# Fitting a helical minibinder to a DnaB-like N-terminal domain

A lone arginine supplies the only positive charge at this site, among aliphatic side chains, three phenylalanines and two acids. The target is the DNA helicase DnaB-like N-terminal domain-containing protein of Mesobacillus zeae, possibly just one domain of it.

Target sequence: MKMEGQGCAGLSIFYEEGECMENCEGAVLEAEENFVGMLLLFPERVRECIIAADQLVCGKLRRLFEVILSLDEQGIPVDVFSIVSEVGTEKLESIGGIRYMVDIAVKVPFDANFYDCQYIVSDFDWQRRRE

Starting binder, 69 residues: QRSEEEEREEEMRYIERLIEFFIRVSIFIAAMAQEEEDEEEEEEVEELLEEAIEAIRARVERFRARLSQ

The structures and every change in binding are computed, and none is checked by experiment.

The binder's first helix makes most of the contacts, running from target F110 past L41 and V102 to F81. Its second helix pairs E51 with that lone arginine, target R99. Every mutation is in the binder, and each variant is built on and compared with the current lead, initially the starting design.

## Variant 1: R24->K

R24->K is expected to make little difference. On the first helix, lysine keeps arginine's salt bridge to target D79 and also leans on target F81. Either positive group seems to serve, and the starting design remains the lead.

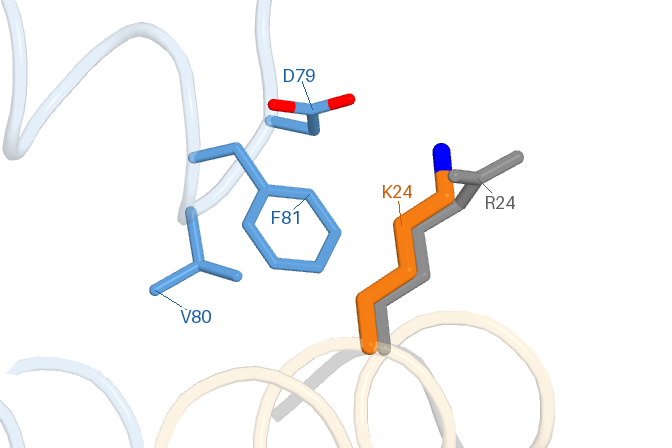
R24->K beside target D79, V80 and F81, with the old side chain gray, the new one orange and the target blue. The close-ups each come from a single predicted structure, whose polar contacts are dashed; the discussion ignores those that don't recur across predictions.

## Variant 2: R59->L

R59->L, on the second helix, is expected to help. Arginine's hydrogen bond to the backbone of target V108 disappears, and leucine makes no lasting target contact. Binder F22 now meets target V102 and V106, while binder F21, L48 and A55 each lose a contact. The benefit may come indirectly, through a reseating of the helices. L59 is carried forward.

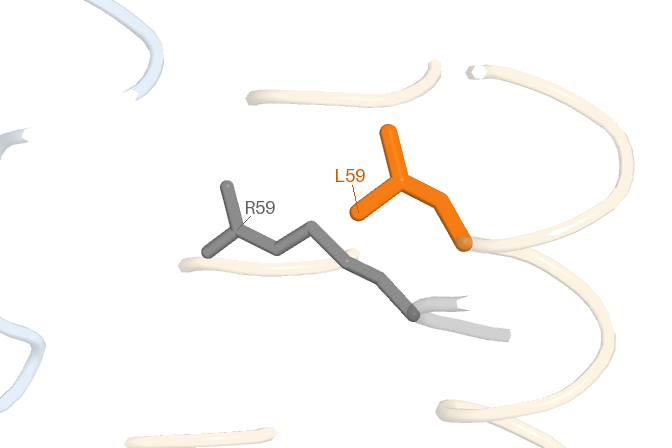
R59->L, with the old binder laid onto the new pose and no target residue near enough to draw.

## Variant 3: R24->K and L48->E

Together, R24->K and L48->E are expected to hurt badly. K24 still pairs with target D79, and second-helix position 48 only grazes target R99 before and after. Since K24 was neutral earlier, suspicion falls on the glutamate, which brings a charge toward a hydrophobic surface without gaining a salt bridge.

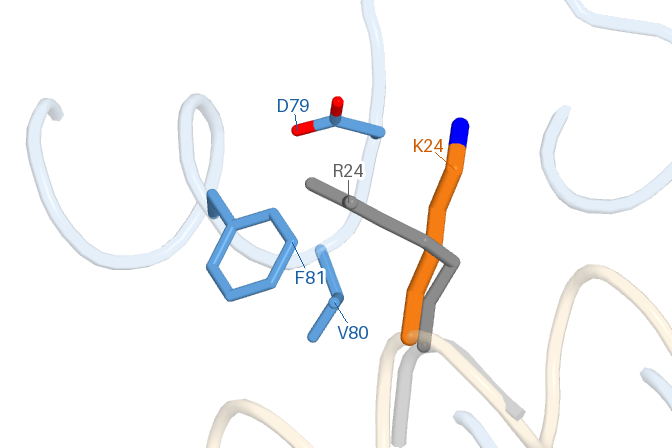
R24->K with target D79, V80 and F81.

## Variant 4: E11->K and E47->A

E11->K with E47->A is expected to hurt considerably. Position 11, early in the first helix, rests on target F110 with either charge. On the second helix, A47 brushes target R99, where glutamate had no stable contact. These small differences neither explain the loss nor identify its source.

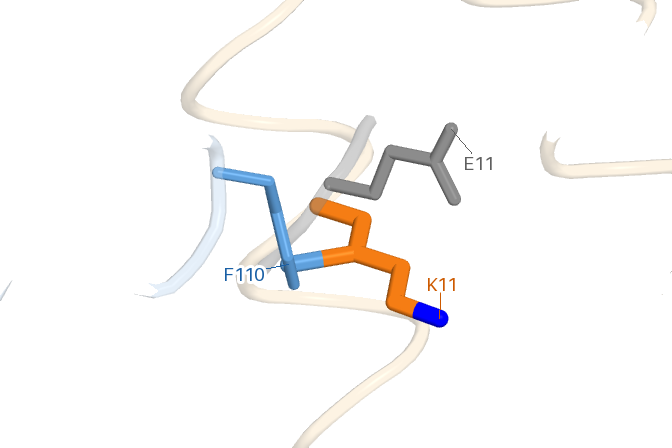
E11->K next to target F110.

## Variant 5: L18->F and I27->M

A large predicted loss follows L18->F and I27->M, both on the first helix. L18 touches target L41 and V106, whereas phenylalanine keeps only L41. M27 retains isoleucine's contact with target F81, and binder F21 loses target V80. The bulkier ring may fit poorly, though methionine could share the blame.

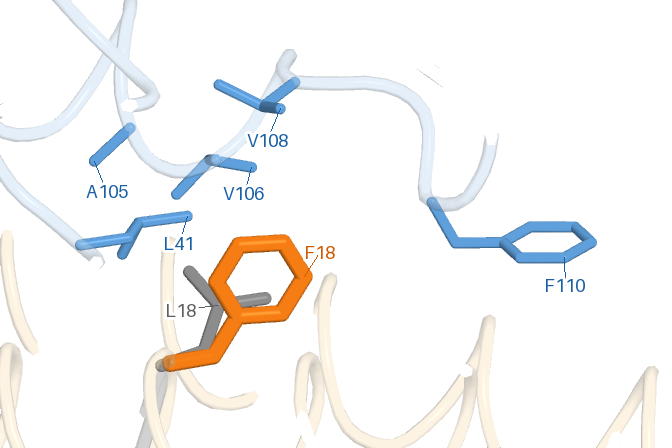
L18->F among target L41, A105, V106, V108 and F110.

## Variant 6: R17->H

R17->H is expected to hurt. This first-helix arginine lies against target L41 and F42, hydrogen-bonds to the L41 backbone and forms a salt bridge with target E44. Histidine, shorter and mostly uncharged, keeps only F42. A new hydrogen bond from binder Y14 to the target V108 backbone apparently cannot compensate.

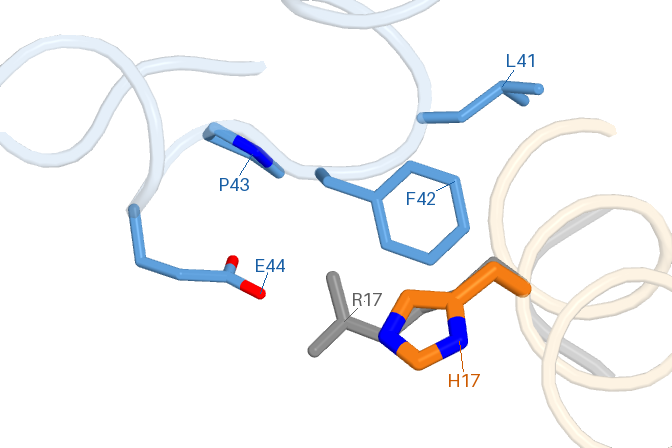
R17->H with target L41, F42, P43 and E44.

## Variant 7: R17->V and F21->I

Combining R17->V and F21->I is expected to hurt severely. The variant has no reliable bound arrangement, so its contacts cannot be read. In the current lead, F21 sits mid-interface against target L41, V80, M101, V102 and A105. Shrinking it while removing R17's polar group plausibly takes away two anchors at once.

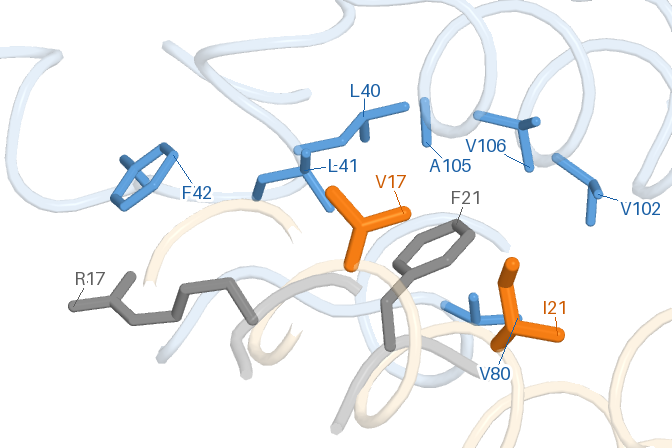
F21->I and R17->V laid onto the earlier design's pose, near target L40, L41, F42, V80, V102, A105 and V106.

## Variant 8: E11->K

On its own, E11->K is expected to hurt greatly. Glutamate lies against target F110, while lysine here holds no persistent contact. This mutation could account for variant 4, but F110 contact survived there, so losing it cannot be the whole reason. The charge reversal may disturb the binder's own electrostatics.

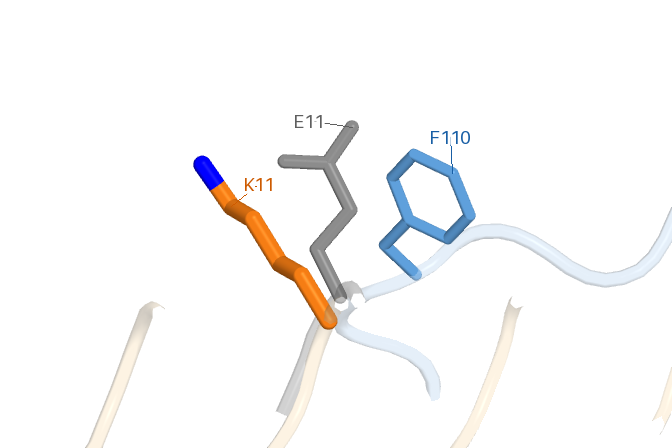
E11->K near target F110.

## Variant 9: F21->M

F21->M is expected to do substantial harm. Methionine keeps target V102 and A105 and picks up L40, but gives up L41, V80 and M101. The binder shifts, and its F22 leaves target V102 and V106. A flexible chain seems a poor replacement for a broad, rigid ring in this hollow.

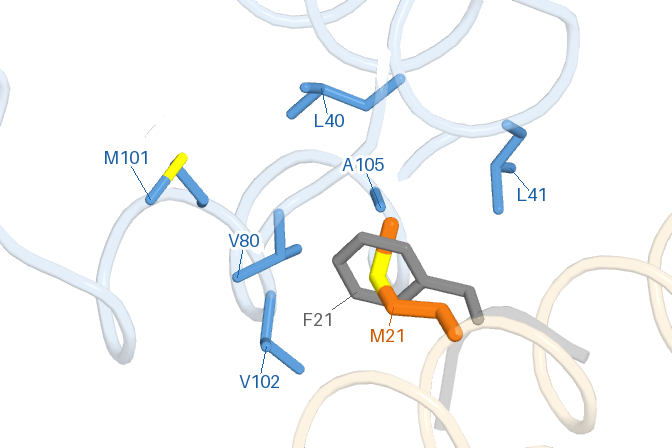
F21->M amid target L40, L41, V80, M101, V102 and A105.

## Variant 10: Y14->F and R24->H

Y14->F with R24->H should leave predicted binding about the same. On the first helix, F14 keeps tyrosine's contacts with target L41, F42, V108 and F110. H24 drops the bridge to target D79 and lies against V80 and F81. Unless the effects cancel, neither the hydroxyl nor that bridge is essential. The current lead stands.

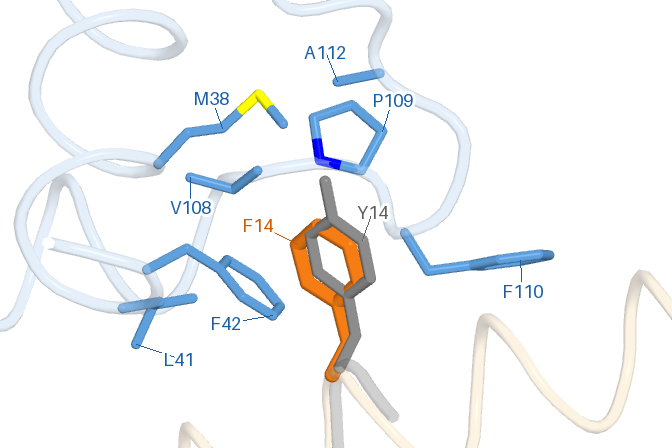
Y14->F surrounded by target M38, L41, F42, V108, P109, F110 and A112.

## Variant 11: R17->H and L48->E

The pairing of R17->H and L48->E is expected to hurt heavily. H17 again keeps only target F42, and E48 skims target I98 in place of R99. The loss exceeds that of H17 alone, strengthening the case against an acid at 48.

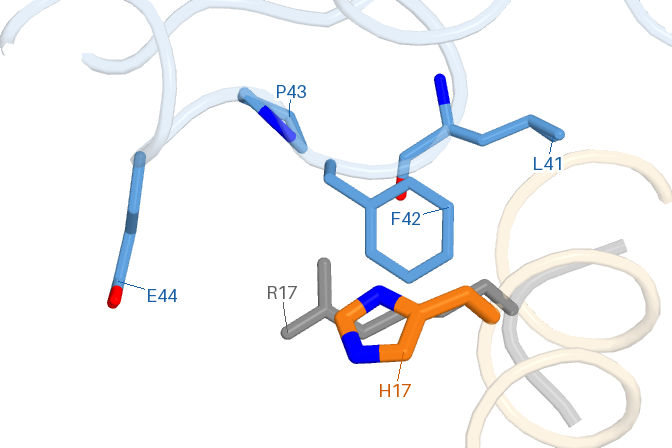
R17->H beside target L41, F42, P43 and E44.

## Variant 12: R24->K and V45->Y

R24->K with V45->Y is expected to help. K24 preserves the bridge to target D79 and the contact with F81, while second-helix position 45 has no regular target contact as either residue. K24's earlier neutrality hints at tyrosine acting within the binder, but the contacts do not explain the gain. Both mutations join the current lead.

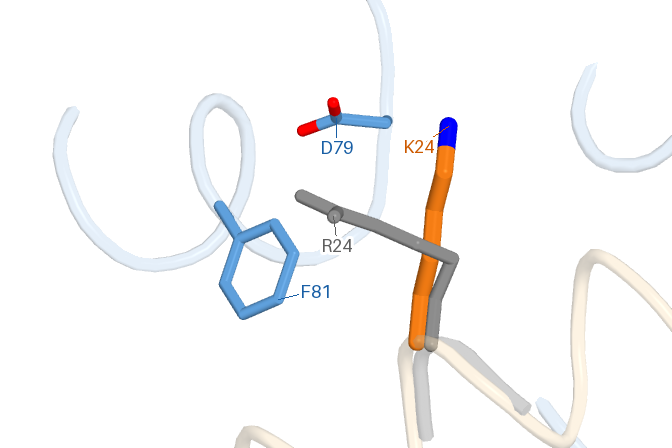
R24->K with target D79 and F81.

## Variant 13: R17->M and L48->I

R17->M and L48->I are together expected to hurt. Methionine keeps target F42 but cannot reproduce the hydrogen bond to L41 or the bridge to E44. I48 sits more firmly against target R99 than leucine does. The missing polar contacts are the likelier cause, as with H17.

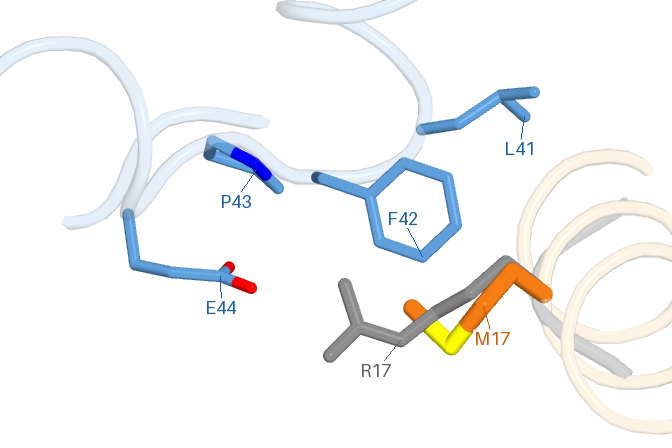
R17->M facing target L41, F42, P43 and E44.

## Variant 14: E10->K and F28->L

Two first-helix mutations, E10->K and F28->L, are expected to help. Position 10 touches target F110 either way, and leucine keeps phenylalanine's partners, target V80, F81, V84 and I98. Binder V25 gains target V80, I29 gains I98, and Y14 hydrogen-bonds to the V108 backbone, although Y14 and L18 each lose a contact. The smaller leucine may let the helix settle closer, but neither mutation is tested alone. Both are carried forward.

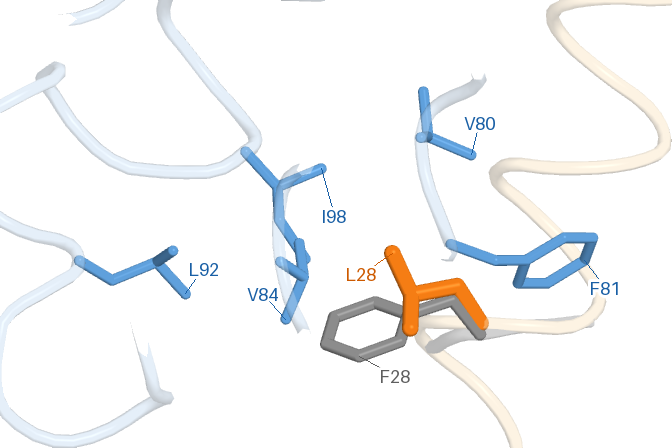
F28->L among target V80, F81, V84, L92 and I98.

## Variant 15: R17->H and A52->K

R17->H plus A52->K is expected to hurt a great deal. H17 touches target L41 and F42 but loses both polar interactions. On the second helix, K52 reaches target V102 and bridges to D103, where alanine had no sustained contact. That new bridge does not rescue the pair, and lysine may even crowd the interface.

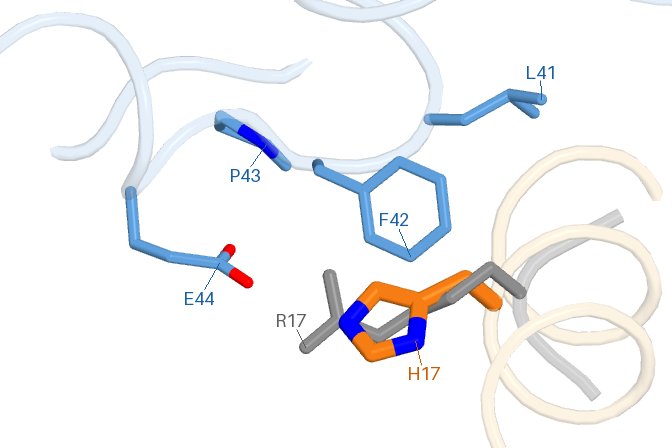
R17->H alongside target L41, F42, P43 and E44.

## Variant 16: E11->K and I27->A

E11->K with I27->A is expected to hurt sharply. K11 still touches target F110 and A27 still touches F81, so the contacts say little. Alanine offers less hydrophobic surface, but K11 was already damaging alone in an earlier lead.

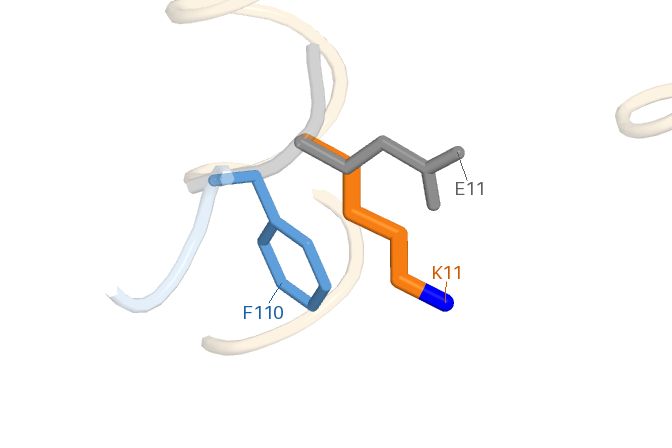
E11->K against target F110.

## What this target wants

The best design is variant 14, carrying E10->K, R24->K, F28->L, V45->Y and R59->L. It is predicted to bind far better than the start, with a confidently modelled interface.

Final sequence: QRSEEEEREKEMRYIERLIEFFIKVSILIAAMAQEEEDEEEEEEYEELLEEAIEAIRALVERFRARLSQ

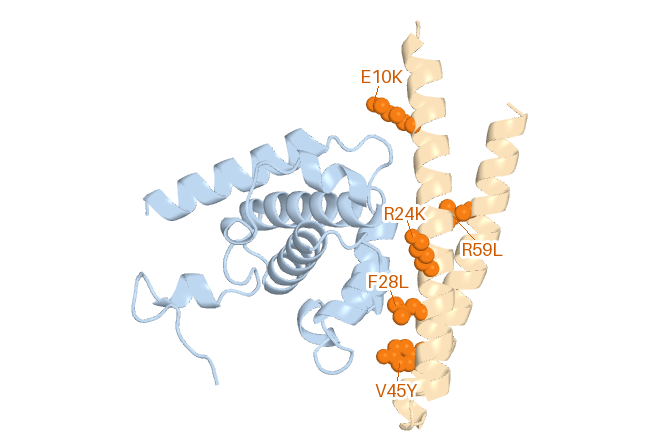
The final complex, with the target pale blue, the binder pale orange and side chains that differ from the start as orange spheres.

The predictions favor a first helix with phenylalanine at 21, in the hollow around target L41, V80 and V102, and arginine at 17, reaching the L41 backbone and E44. Binder L18, F22, V25 and I27 extend the hydrophobic face. An aromatic ring at 14 covers target V108 and F110, and leucine suffices at 28 against V80, F81, V84 and I98. Position 24, beside target D79, appears tolerant.

On the second helix, the favored design keeps a hydrophobic residue at 48, E51 paired with target R99, and leucine at 59 despite its lack of direct contact. The predictions argue against lysine at 11, replacing R17 or F21 and, less directly, glutamate at 48 or extra bulk at 18.